The target was the arrestin-like N-terminal domain-containing protein from Planctomycetota.

Target sequence: MIRLIGLQPTYMPGDSLEFEYRVANVDRGSIVAVECSVCWITEGKGTEDLGVHFFQRLAGDSLAAIDWSIAQKISCPLPVSPLSYEGQLLKISWCVRARFFLNDGTELMAQQPFYLGTVTREI

Starting nanobody, numbered sequentially along the chain: DVQLVESGGGLVNPGGSLRLSCAASGRTISTLITGWFRQAPGKEREFVVAIIWDEPIKDAVSLEGRFTISRDNAKNTVYLQINSLRPEDTAVYYCASRDIDTSGFLLYPAGYDYWGQGTLVTVSS

The two are predicted to dock like this:
Amino acid sequence: MIRLIGLQPTYMPGDSLEFEYRVANVDRGSIVAVECSVCWITEGKGTEDLGVHFFQRLAGDSLAAIDWSIAQKISCPLPVSPLSYEGQLLKISWCVRARFFLNDGTELMAQQPFYLGTVTREI
Amino acid sequence: DVQLVESGGGLVNPGGSLRLSCAASGRTISTLITGWFRQAPGKEREFVVAIIWDEPIKDAVSLEGRFTISRDNAKNTVYLQINSLRPEDTAVYYCASRDIDTSGFLLYPAGYDYWGQGTLVTVSS
């Protein structure tokens, strides 16, 4: 399974978000692609919208070069906006996603939410 | 080597709609992340919307649903549907793309490697 390591529950704008991902109980040879993203979802105005701040996909030669015996590290500077927000009509939620695509069509996913903002919530 | 050609710009009345097209050649759009940017007079180029596979990617600043991206793999073309047009939507609209098997920041122009020449959208005031 996929494990995300080193993520904090809360970050401030401009912080560097750093984490590692590891995979276990998966035949490494069956992995055909890995996607990792730092993203946010809006909810509440009829549809969910997705924003992707950072995106990485590894496939082919770059994937084949990975030594899965060591942790795969990501360092990502966070933006000043949007901030996490939980209002009556709108919610903005940040998360990190890691997705592993296997040769049998199976997808494994890990998702870790985090809060981006200050102690002051927007009204 | 990817080439992008935008079309569909023009003069429109406020409240109207317009569909922009971005025809790609050199590679199939299924191997690319494709997005739309715009540049109003005197302003920096700003992100509008992008698409990764089937998933639209939005800018946090634009929480309205007036801009819809789609793609047609058979025509190797990405579209931008703009509804409820306003005078502040007046800008040159650019199609941009990058290899999907890379890493980067998708909400900024520097995150994209291939650019079209742009198509002008003018909304009368």

All the structures and binding effects described here were predicted by computer, not measured in a laboratory.

We began in the binder's CDR3 with Asp101Asn, which was expected to help. The aspartate had formed a salt bridge with the target's Arg57. Asparagine, similar in size but neutral, hydrogen-bonded to that arginine and also rested against it. That closer fit may have been worth more than the charge. This design became the template, the best so far and the basis for further swaps.

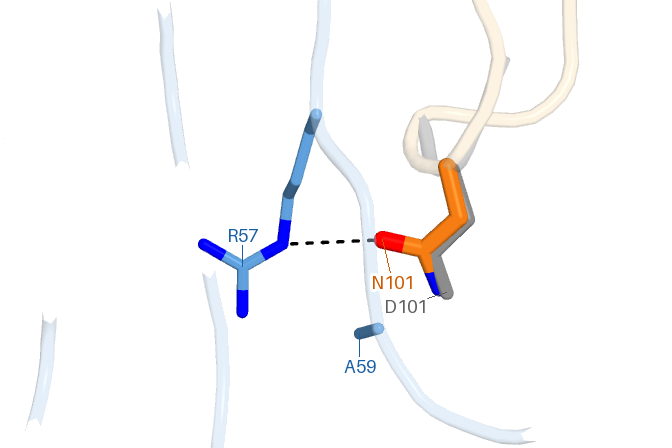
Asp101Asn beside the target's Arg57 and Ala59, with the old side chain in gray, the new one in orange and target residues in blue. In every panel, a dashed line is a polar contact in that particular model; the discussion ignores those that don't recur across predictions.

Next came Phe105Pro + Leu106Phe, also in CDR3, and the calculation strongly disfavored it. Phe105 had lain against the target's His53, Phe54, Cys76 and Pro77, while Leu106 touched Val52 and Phe55 and made a backbone hydrogen bond with His53. The variant could not be placed reliably on the target. Proline removes the aromatic ring and constrains the backbone, and phenylalanine adds bulk, so either could have been responsible.

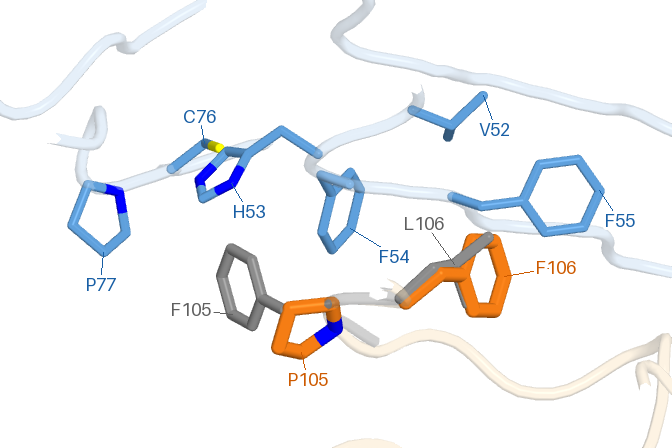
Phe105Pro + Leu106Phe, laid onto the earlier design's pose, with target residues Val52 to Phe55, Cys76 and Pro77.

Ile52Val + Asn101Trp was expected to hurt badly. In CDR2, Ile52 had leaned on the target's Phe55, and Asn101 had held Arg57. No trustworthy binding arrangement emerged. Valine may have been too short or tryptophan too large, but the pairing left that open.

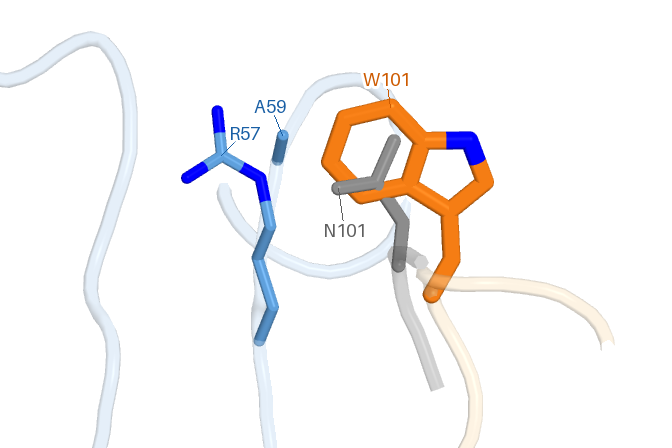
Asn101Trp near the target's Arg57 and Ala59.

The calculation came down heavily against Ile57Asp. This CDR2 isoleucine had covered the target's Leu50, Gly51 and Val52, and with aspartate there the model found no convincing complex. A charged group is costly to bury against such a nonpolar stretch, which probably explained the result.

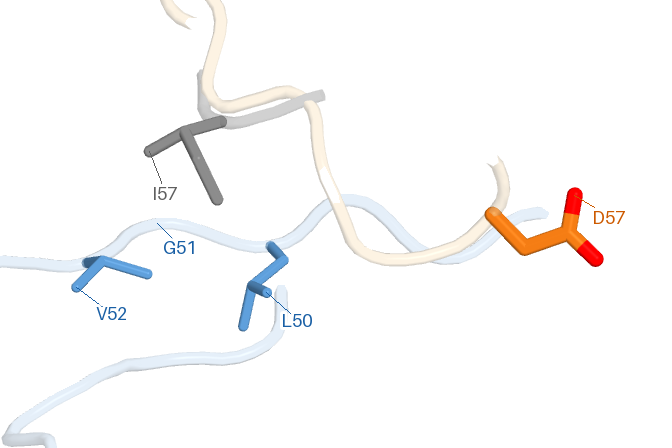
Ile57Asp, laid onto the earlier design's pose, with the target's Leu50, Gly51 and Val52.

Trp53Arg + Leu107Gln was favored by the calculation. In CDR2, Trp53 had hydrogen-bonded to the target's Glu35 and touched Arg57. Arginine made a salt bridge with Glu35 instead, although it sat near the like charges of the target's Arg57 and Arg99. In CDR3, Gln107 kept leucine's contact with the target's Trp40 and also reached Val52, hydrogen-bonding to its backbone. Either swap could have supplied the gain, and both went forward with Asn101 as the new template.

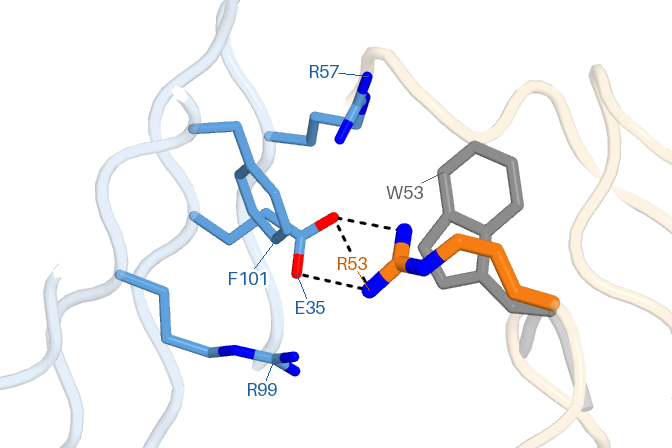
Trp53Arg among the target's Glu35, Arg57, Arg99 and Phe101.

With Thr102Trp + Phe105Trp in CDR3, the swaps were expected to hurt. Position 102 kept its backbone hydrogen bond with the target's Arg57. Trp105 stayed against His53 and Phe54 and bonded to the His53 backbone, but lost Pro77. Nearby, the binder's Leu106 lost both its backbone bond to His53 and its contact with Phe55, and Asn101 no longer rested on Arg57. The binder's Leu63 did reach the target's Trp40, but the added bulk seemed to have unsettled the loop.

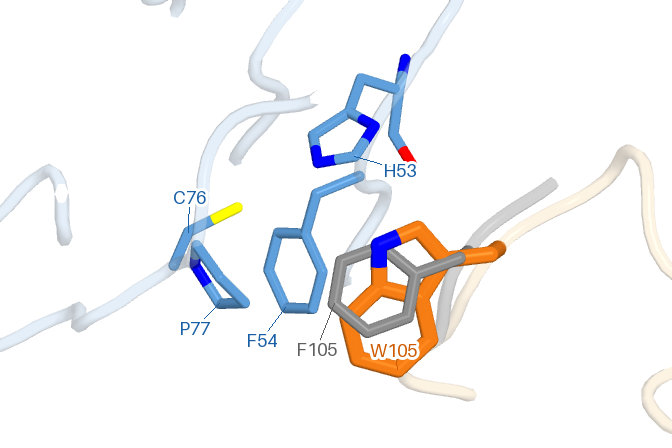
Phe105Trp with the target's His53, Phe54, Cys76 and Pro77.

Another CDR3 pair, Arg98Asn + Thr102Glu, was disfavored. Neither residue at position 98 had a lasting contact with the target. Glu102 gave up threonine's backbone bond to the target's Arg57 and only grazed Phe55, while the binder's Gln107 slipped off Trp40. The lost bond was a plausible cause, though an effect of position 98 on the loop's shape could not be excluded.

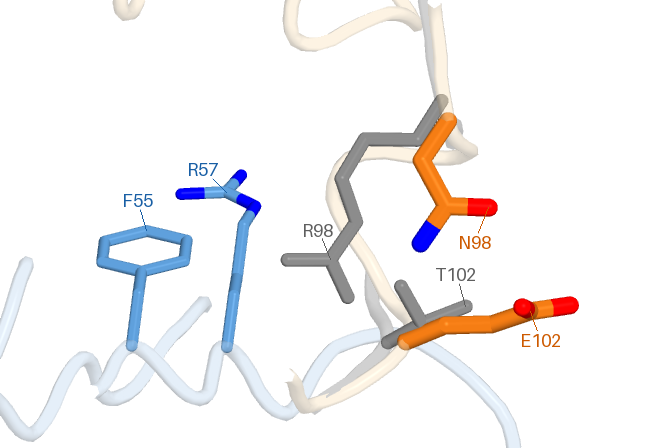
Arg98Asn + Thr102Glu with the target's Phe55 and Arg57.

Thr102Asp + Ser103Gly was expected to hurt severely. Thr102 had bonded to the backbone of the target's Arg57, and Ser103 had sat against Phe54 and Gln56. Both replacements merely brushed this strand. Once again, an acid at 102 formed no salt bridge with the nearby arginine, and glycine's flexibility may have loosened the loop further. The template stayed as it was.

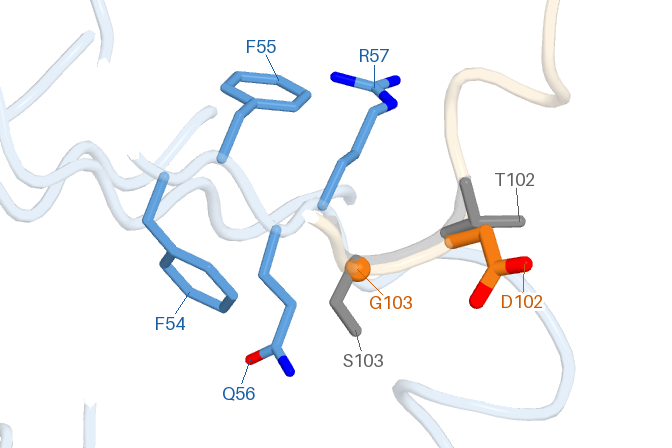
Thr102Asp + Ser103Gly along the target's Phe54, Phe55, Gln56 and Arg57.

Back in CDR2, the calculation disfavored Ile57Leu. Leucine still reached the target's Leu50 and Val52 but missed Gly51, and the binder's Gln107 lost its hold on Trp40 and Val52. Leucine is about as greasy as isoleucine and simply branches farther from the backbone. Taken with the aspartate result, this suggested that the site cared about shape as well as nonpolar character.

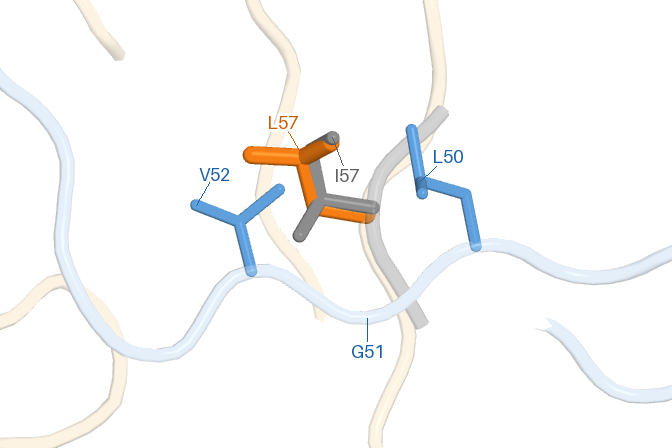
Ile57Leu against the target's Leu50, Gly51 and Val52.

For Gln107Gly + Pro109Val in CDR3, the predicted effect was about neutral. Glycine gave up glutamine's contacts with the target's Trp40 and Val52, including the hydrogen bond, and position 109 had no consistent contact before or after. The binder's Thr102 picked up Phe55, while Ser103 let go of Phe54. So the contacts of Gln107 looked dispensable, unless other changes had compensated. We kept the template.

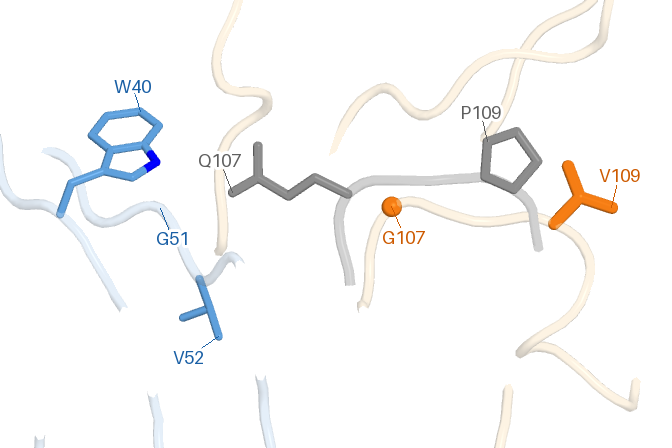
Gln107Gly + Pro109Val with the target's Trp40, Gly51 and Val52.

Ile52Leu was expected neither to help nor to hurt. Leucine rested on the target's Phe55 just as isoleucine had. The same exchange had been costly at binder position 57, so this spot seemed less particular about branching. With no gain, Ile52 stayed in the template.

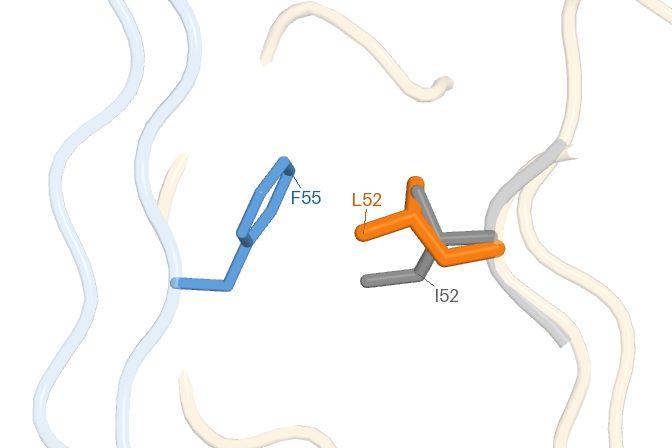
Ile52Leu next to the target's Phe55.

The CDR3 design Ile100Thr + Asn101Met was strongly disfavored by the calculation. Both original residues had lain against the target's Arg57, with Asn101 also hydrogen-bonding to it, and the variant had no dependable placement. Threonine offers less nonpolar surface, and methionine is a poor hydrogen-bond partner, so each may have weakened the predicted grip on that arginine.

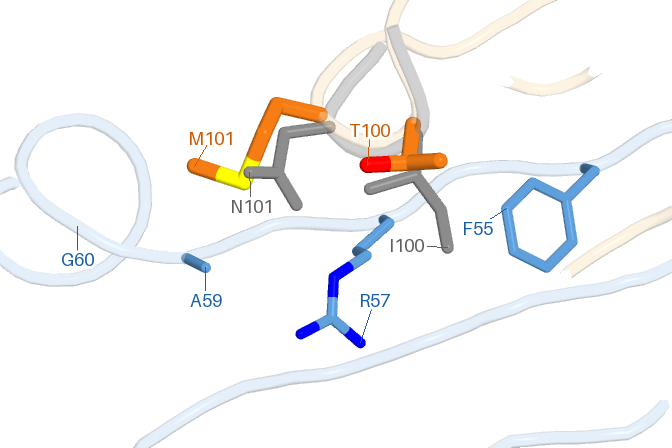
Ile100Thr + Asn101Met with the target's Phe55, Arg57, Ala59 and Gly60.

On its own, Leu106Arg was expected to hurt a great deal. The leucine had sat between the target's Val52 and Phe55, with its backbone bonded to His53. With arginine, the model could not settle on a bound position. A long, charged side chain was probably a poor match for those hydrophobic neighbors.

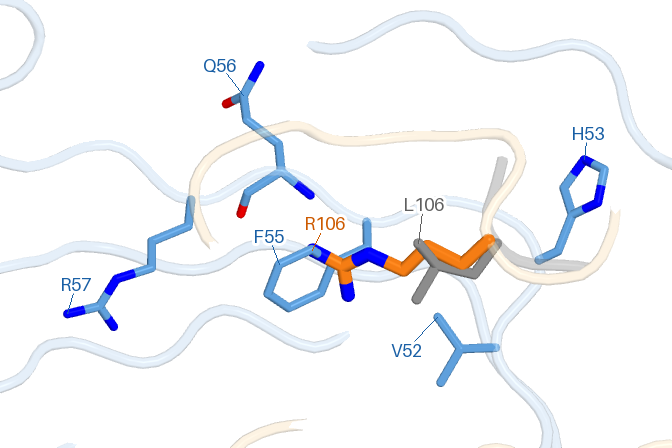
Leu106Arg, laid onto the earlier design's pose, with the target's Val52, His53, Phe55, Gln56 and Arg57.

The calculation also weighed heavily against Asn101Ala + Tyr108Phe. Alanine lost the hydrogen bond to the target's Arg57 and scarcely reached it. In the same loop, Tyr108 had only skimmed the target's His53 and Pro79, and phenylalanine made no stable contact. The binder's Gln107 also came away from Trp40 and Val52. Position 101 was the likelier culprit, since it had more to lose, but the swaps were not tested separately.

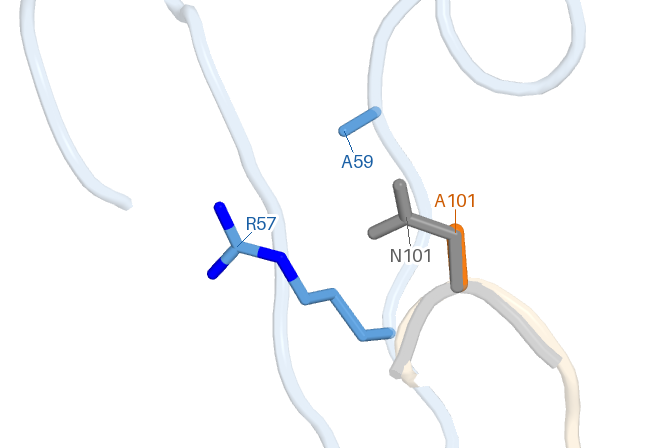
Asn101Ala near the target's Arg57 and Ala59.

Ile52Phe + Phe105Trp was expected to hurt sharply. Ile52 had touched the target's Phe55, and Phe105 had covered His53, Phe54 and Pro77. Enlarging both left no credible model of the complex. Trp105 had already appeared in a disfavored design, though never alone, and crowding at either position was possible.

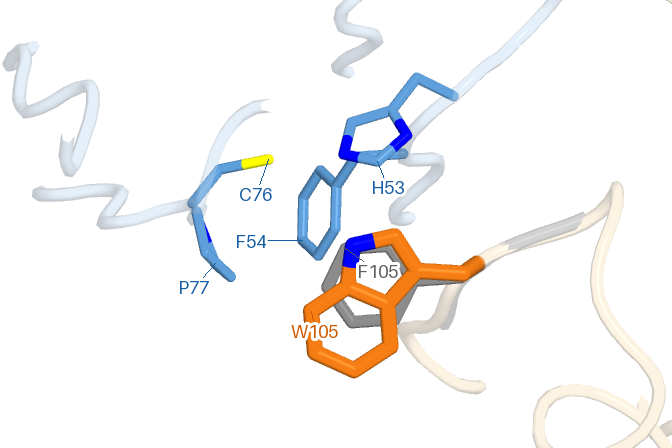
Phe105Trp with the target's His53, Phe54, Cys76 and Pro77.

Ile100Asn was strongly disfavored. Isoleucine had lain against the target's Arg57, whereas asparagine made only glancing contact with it and Phe55. The effects spread along CDR3, where Asn101 stopped resting on Arg57, Ser103 left Phe54, and Leu106 left Val52. An arginine has a nonpolar stem as well as a charged tip, and a hydrophobic residue against it may have steadied the whole loop.

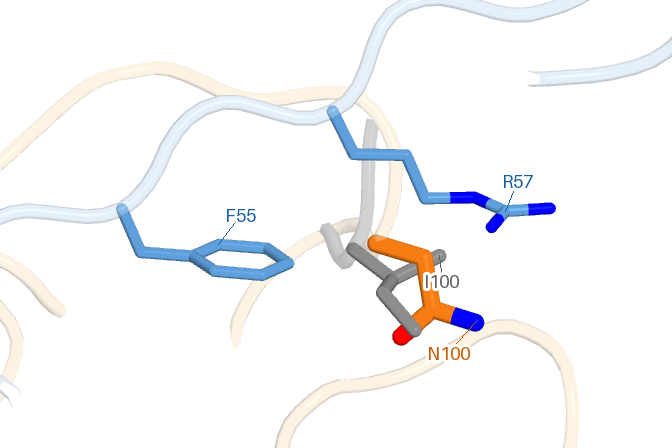
Ile100Asn beside the target's Phe55 and Arg57.

The best design overall was therefore the template carrying Asp101Asn + Trp53Arg + Leu107Gln. The calculation favored it by a large margin over the starting nanobody and modelled its interface with confidence.

Final sequence: DVQLVESGGGLVNPGGSLRLSCAASGRTISTLITGWFRQAPGKEREFVVAIIRDEPIKDAVSLEGRFTISRDNAKNTVYLQINSLRPEDTAVYYCASRDINTSGFLQYPAGYDYWGQGTLVTVSS

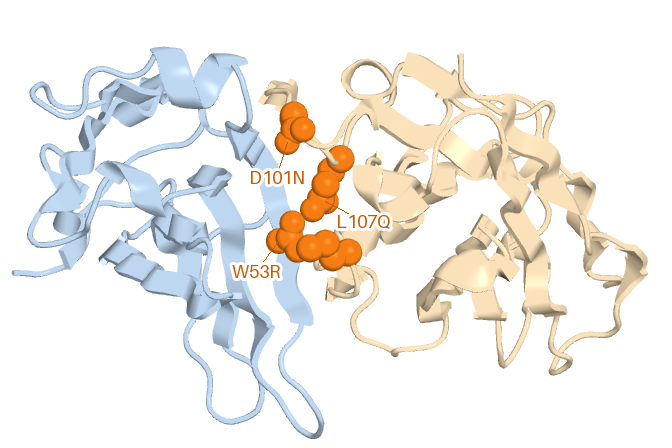
The whole final complex, with the target in pale blue, the binder in pale orange and the side chains that differ from the start as orange spheres.

So what did this target want? The predictions favored a binder that followed the target's residues Asp49 to Arg57. In CDR3, binder positions 102, 104 and 106 made backbone hydrogen bonds with Arg57, Phe55 and His53. Around that backbone, the preferred side chains were hydrophobic Ile100 and small, polar Asn101 against Arg57, compact Thr102 and Ser103, aromatic Phe105 over His53, Phe54 and Pro77, and aliphatic Leu106 between Val52 and Phe55.

In CDR2, the calculation preferred isoleucine at 57 and accepted either isoleucine or leucine at 52. Arg53, facing the target's Glu35, was favored together with Gln107, although position 107 appeared forgiving. The binder's Ile33, Glu55, Ala60 and Lys58, the last paired with the target's Asp49, also held their contacts in the final design but were never varied.

The clearest things to avoid, by these predictions, were aspartate at binder position 57, arginine at 106 and asparagine at 100, each a charged or polar group in place of a hydrophobic contact. Acids at 102, tryptophan at 102 or 105, and tryptophan, methionine or alanine at 101 were also disfavored, but only in paired swaps, so those warnings were less certain.